Biochemist: The target is the RNA-binding protein KhpA from Verrucomicrobiota: MTQRKVVRSDTLFCIRTMEAELAIQEFLGYVVVQLIKHPEEASVVHEKDGERHLYKIRLHPDDAGRVIGRNGKTIGAIRSLAIASAQRHGIRIDVEIEDAED

The starting minibinder is: DPLPSSGGRIRAADLLDGKGPSRILARFFAGDPRIFRRFLSNLLLVFKSAKKRSPEYARSARDLFRRIRRILKEDPGFPPESLEIIEEFIKKL

A model of the two together, with the target as the first chain:
Amino acid sequence: MTQRKVVRSDTLFCIRTMEAELAIQEFLGYVVVQLIKHPEEASVVHEKDGERHLYKIRLHPDDAGRVIGRNGKTIGAIRSLAIASAQRHGIRIDVEIEDAED
Amino acid sequence: DPLPSSGGRIRAADLLDGKGPSRILARFFAGDPRIFRRFLSNLLLVFKSAKKRSPEYARSARDLFRRIRRILKEDPGFPPESLEIIEEFIKKL
């Protein structure tokens, strides 16, 4: 019943590494789903390799071009957004596109 | 706030229509107004490209920005500047 605002979000400018990892994964999924025809065949997989975080965007083959865009412009914008935000949180990431296997 | 699977897969279909950006996603990008402005600018470029290629599948940038705005309004811990920025971008649409 009683709510205390102070407990909830005391430090908006500081999030934990695990939360940042999840935010990046969700971001990539949200953006990708806007671009594709086969969302049931698409996913974002997160892997950690040492201090590097690899995000693999798995897509139906017919959707790869939609996410890549002309001359790679669309994937470049997506990657730039993710990397810039990750750097502010001290996280090194890579983003790759691969074929769906299911 | 649902936890994604560790090791660690989020299906794109599970992100359609239901929930909009999670509060974690909003906190990651809207907590620093300078990053947030850059985030919204780049996201608009992605939506523009998507709309050109597949208008029938592209979601409106307006709808997404309205959902983010709602999250910012519901949580007073976000900087007021981030709310001003998203309002500015919504007006441009």

Structural biologist: The structures and binding effects here are model predictions, so experiments might show something different.

Biochemist: Could p.Gly8Leu with p.Arg11Asn boost the binder's predicted affinity?

Structural biologist: No, predicted binding stays level, so the start remains the running best. Binder loop residue 8 hydrogen-bonds to target Gln25 and His46 through its backbone, which leucine preserves. On the binder's strand, residue 11 only grazes the target either way.

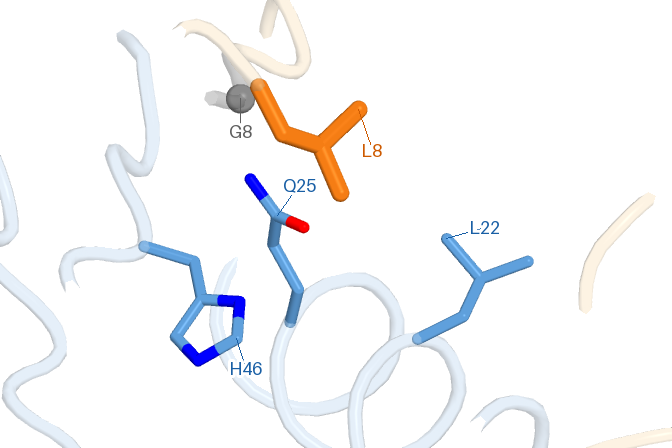
The p.Gly8Leu edit, with the old residue gray, the new one orange, and target Leu22, Gln25 and His46 blue. Only one of the repeated predictions is pictured each time, with dashes for its possible hydrogen bonds; some don't hold up in repeat predictions, and the text doesn't count them.

Biochemist: Is the mutant with p.Ala12Gly and p.Leu15Asp expected to bind more tightly or more loosely than the running best?

Structural biologist: More loosely, by prediction. In the binder's first helix, Ala12 rests against target Val33 and Ala42, and Leu15 against target Gly29 and Tyr30. The mutant cannot be placed reliably, but either edit could cost nonpolar contact or helix stability.

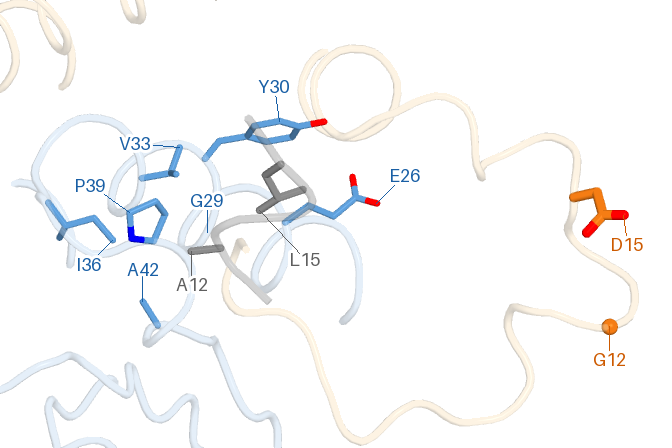
Edits p.Ala12Gly and p.Leu15Asp, laid onto the earlier pose, near target Gly29, Tyr30, Val33 and Ala42.

Biochemist: What do p.Ile10Tyr and p.Ile35Gln do to the modelled strength of the complex?

Structural biologist: They weaken it in the model. The binder's strand residue Ile10 lies against target Gln25 and Glu26, while Ile35, in its third helix, skims target Ser85 and Arg88. Tyrosine may be too bulky, but the mutant's pose is uncertain and neither edit is tested alone.

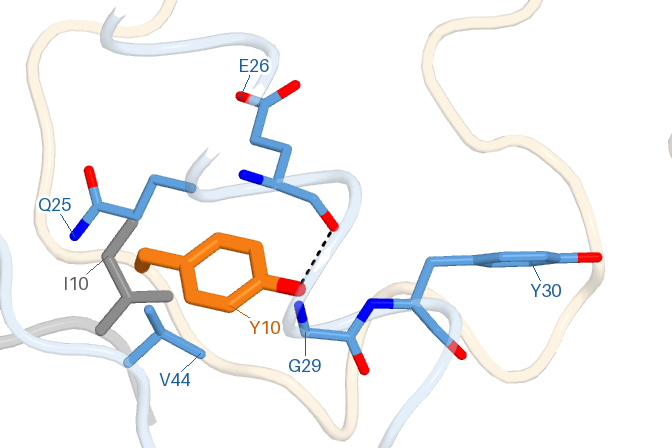
The p.Ile10Tyr edit near target Gln25, Glu26 and Val44.

Biochemist: Can the mutant with p.Ala12Leu and p.Tyr57Arg out-bind the running best?

Structural biologist: Yes, it is predicted to, and both edits carry forward. Binder Leu12 keeps alanine's contacts and also reaches target Gly29, Val32, Ile36 and Ser43, apparently filling a largely hydrophobic patch. In a binder loop, Arg57 hydrogen-bonds to the backbone of target Ile36, which tyrosine only brushes. Either edit could supply the gain.

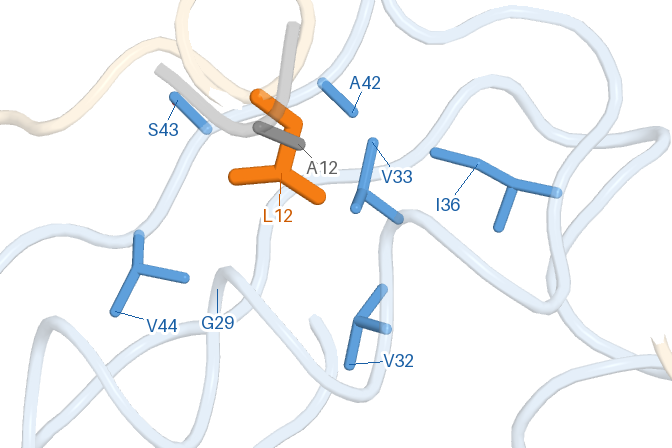
The p.Ala12Leu edit among target Gly29, Val32, Val33, Ile36 and Ala42.

Biochemist: Is p.Asp32Glu likely to harm binding?

Structural biologist: Yes, harm is predicted. Binder loop residue Asp32 sits against target Arg88, whereas glutamate hardly meets it. Binder Arg38 also loses its hydrogen bond to target Ser80. The charge is unchanged, so side-chain length probably matters.

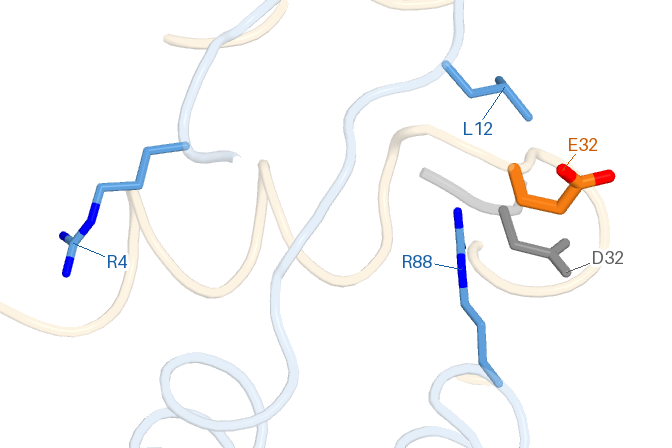
The p.Asp32Glu edit near target Arg4, Leu12 and Arg88.

Biochemist: Is the mutant with p.Arg9Ser and p.Arg27His a stronger binder in the model?

Structural biologist: No, it is modelled as weaker. On the binder's strand, serine loses arginine's packing against target Ser43 and Val45. In its second helix, histidine loses the salt bridge to target Glu19. Shorter reach at either position could explain the drop.

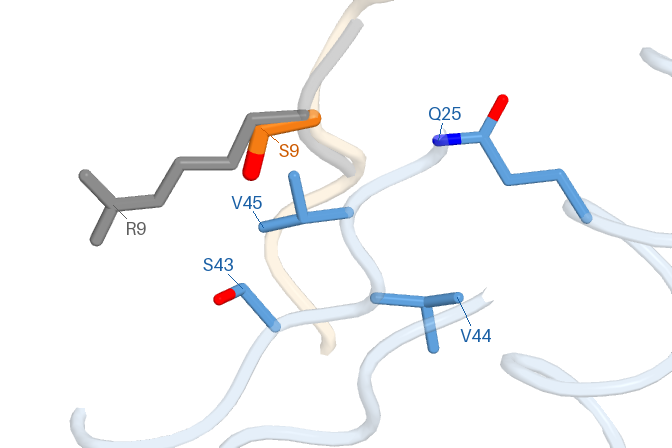
The p.Arg9Ser edit beside target Ser43, Val44 and Val45.

Biochemist: Could p.Leu12Arg boost the computed affinity?

Structural biologist: No, computed binding falls. Binder Arg12 holds none of leucine's contacts, including the backbone hydrogen bond with target Ala42. The pose shifts, and binder Arg9 loses its hold on target Ser43 and Val45. The hydrophobic patch probably cannot accommodate a long, charged side chain.

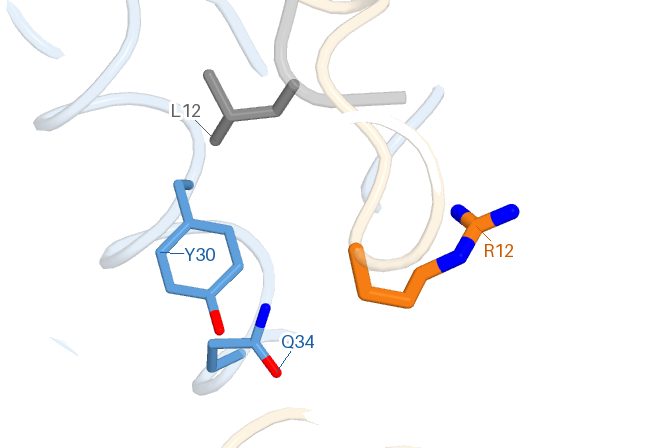
The p.Leu12Arg edit, with the old binder laid onto the new pose, near target Tyr30 and Gln34.

Biochemist: Can the p.Ser49Ile mutant out-bind the running best?

Structural biologist: Yes, the predictions say it can, and it becomes the running best. In the binder's third helix, Ser49 scarcely reaches target Leu35, while isoleucine settles against it. A larger, nonpolar side chain seems a better partner for that leucine.

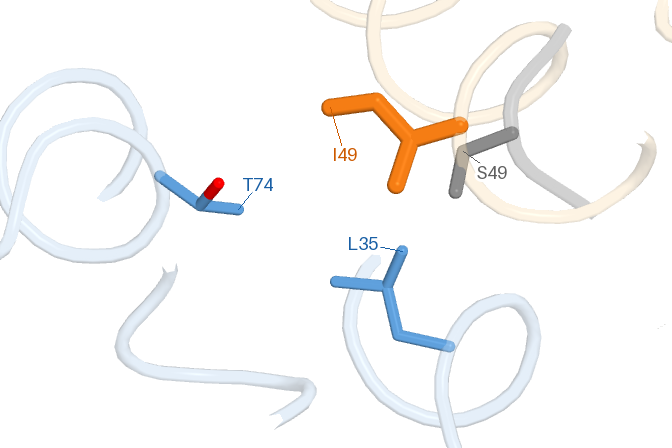
The p.Ser49Ile edit beside target Leu35 and Thr74.

Biochemist: Is p.Leu64Tyr likely to be harmful?

Structural biologist: No, it is predicted to be neutral, and leucine stays. Either side chain, on the binder's fourth helix, leans on target Tyr30, so the ring appears to add little.

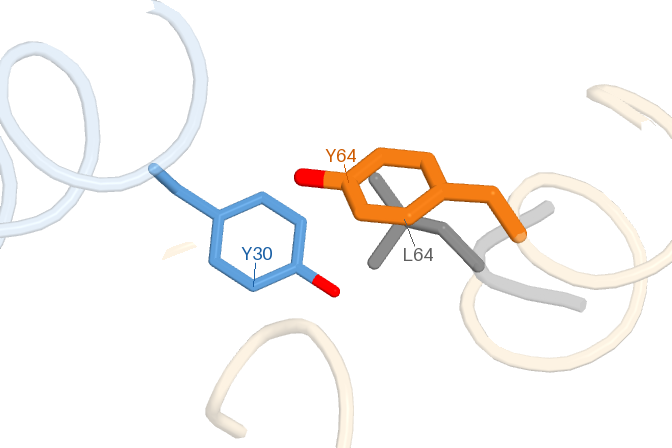
The p.Leu64Tyr edit beside target Tyr30.

Biochemist: Is the p.Phe29Leu mutant expected to be a stronger binder?

Structural biologist: No, a weaker one is expected. Phe29, in the binder's second helix, spans target Phe27, Leu81 and Ser85, while leucine only grazes that phenylalanine. New hydrogen bonds from binder Gly20 and Ser22 apparently cannot make up for the ring's broad surface.

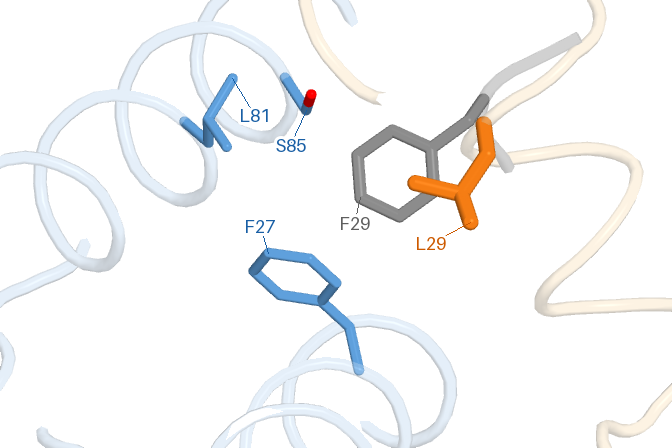
The p.Phe29Leu edit among target Phe27, Leu81 and Ser85.

Biochemist: Could p.Phe28Val boost affinity?

Structural biologist: No, it reduces predicted binding. From the same helix, binder Phe28 contacts target Ala20, Ala23, Ile24, Ser85 and His89. Valine packs only against target Ala23, with a backbone hydrogen bond to target His89. It is probably too small for this pocket.

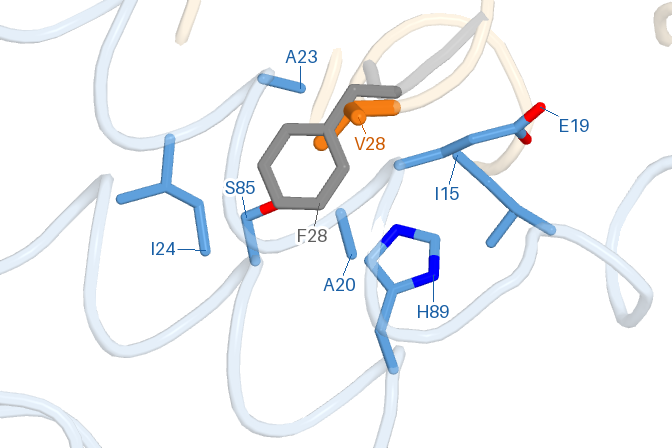
The p.Phe28Val edit among target Ala20, Ala23, Ile24, Ser85 and His89.

Biochemist: With p.Phe28Ala and p.Arg67Leu, is modelled binding tighter or looser than for the running best?

Structural biologist: Far looser in the model. Binder Ala28 makes a backbone hydrogen bond to target Ser85 but loses all the ring's packing. Residue 67, in the binder's fourth helix, has no lasting target contact in either form. The emptied pocket is the likelier cause, though the pairing leaves that unproven.

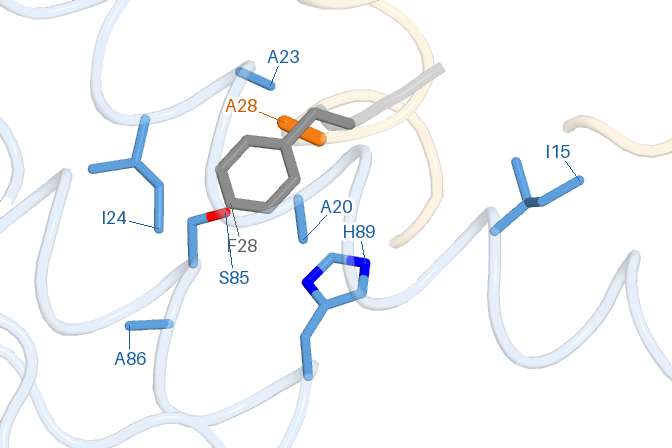
The p.Phe28Ala edit among target Ala23, Ile24, Ser85 and His89.

Biochemist: What do p.Ile24Ala and p.Phe28Ile do to the strength of the complex?

Structural biologist: Nothing notable is predicted, so neither is kept. Binder Ala24, also in the second helix, retains target Ala23 but loses target Leu22 and Glu26. Binder Ile28 meets target Ala23 and Ile24, and its backbone hydrogen-bonds to target Ser85. Isoleucine may fill the pocket better than valine, but the contacts don't fully explain the tie.

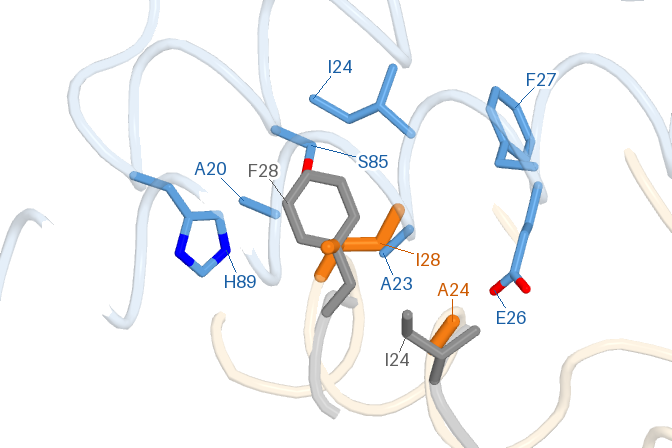
Edits p.Ile24Ala and p.Phe28Ile near target Ala23, Ile24, Glu26 and Ser85.

Biochemist: Can the p.Asn42Val mutant out-bind the running best?

Structural biologist: Yes, it is computed to, and the edit carries forward. In the binder's third helix, Asn42 lies against target Leu81, and valine adds target Ala77. That nonpolar surface plausibly prefers valine to a polar amide, although contacts also shift elsewhere.

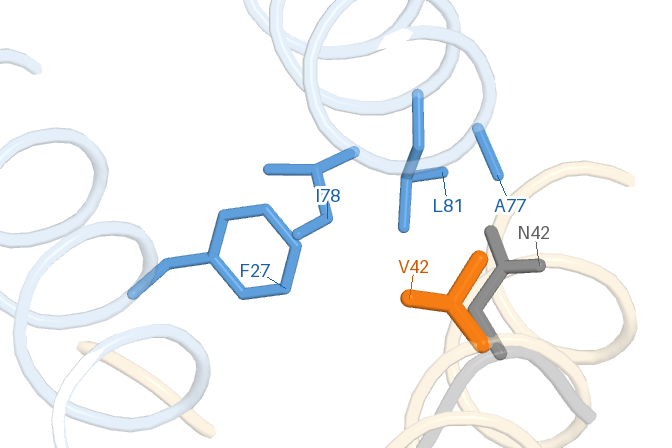
The p.Asn42Val edit near target Ala77, Ile78 and Leu81.

Biochemist: Is p.Arg27Phe likely to hurt binding?

Structural biologist: Yes, the predicted loss is large. In the running best, binder Arg27 only brushes target Ile15. The new ring packs against target Ile15, Ala20, Ala23, Ile24, Ser85 and His89, the pocket otherwise used by binder Phe28. Binder Ser22, Ile24 and Leu25 lose contacts, suggesting that competition for the pocket pulls the second helix out of place.

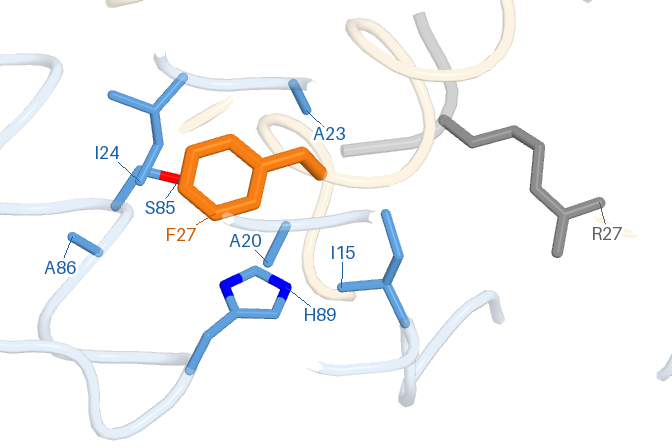
The p.Arg27Phe edit, with the old binder laid onto the new pose, near target Ile15, Ala23, Ile24 and His89.

Biochemist: Is the p.Ser60Asn mutant a stronger binder by prediction?

Structural biologist: No, it is predicted to bind about as well, so serine stays. This binder loop residue goes from no stable contact to a glancing one with target Tyr30, probably too little to matter.

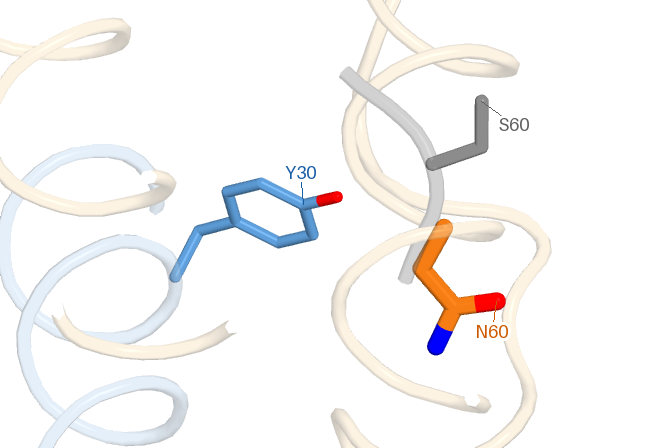
The p.Ser60Asn edit, with the old binder laid onto the new pose, near target Tyr30.

Biochemist: Which design ranks highest overall?

Structural biologist: The one carrying p.Ala12Leu, p.Asn42Val, p.Ser49Ile and p.Tyr57Arg. It ranks far above the start in predicted binding, with a confidently modelled interface. Its sequence is: DPLPSSGGRIRLADLLDGKGPSRILARFFAGDPRIFRRFLSVLLLVFKIAKKRSPERARSARDLFRRIRRILKEDPGFPPESLEIIEEFIKKL

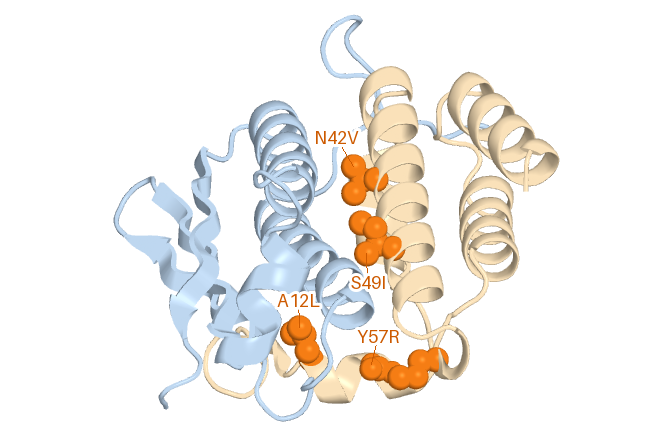
The final complex, with the target pale blue, the binder pale orange and side chains that differ from the start as orange spheres.

Biochemist: What does this target want from a binder?

Structural biologist: The predictions favor nonpolar side chains fitted to the target's helices: leucine at binder position 12 against target Val32, Val33 and Ile36, valine at 42 against target Ala77 and Leu81, and isoleucine at 49 against target Leu35. The gain with binder Leu12 is seen only alongside Arg57. They also favor phenylalanine at binder positions 28 and 29, though isoleucine at 28 is tolerated when paired with alanine at 24.

Around that core, they favor keeping the backbone hydrogen bonds from binder residues 8, 10, 12 and 13, and the short, acidic binder Asp32 beside target Arg88. Paired edits suggest, less firmly, keeping binder Arg9, Ile10 and Leu15. In the binder, the predictions argue against arginine at 12, small side chains at 28, leucine at 29, glutamate at 32 and a competing phenylalanine at 27.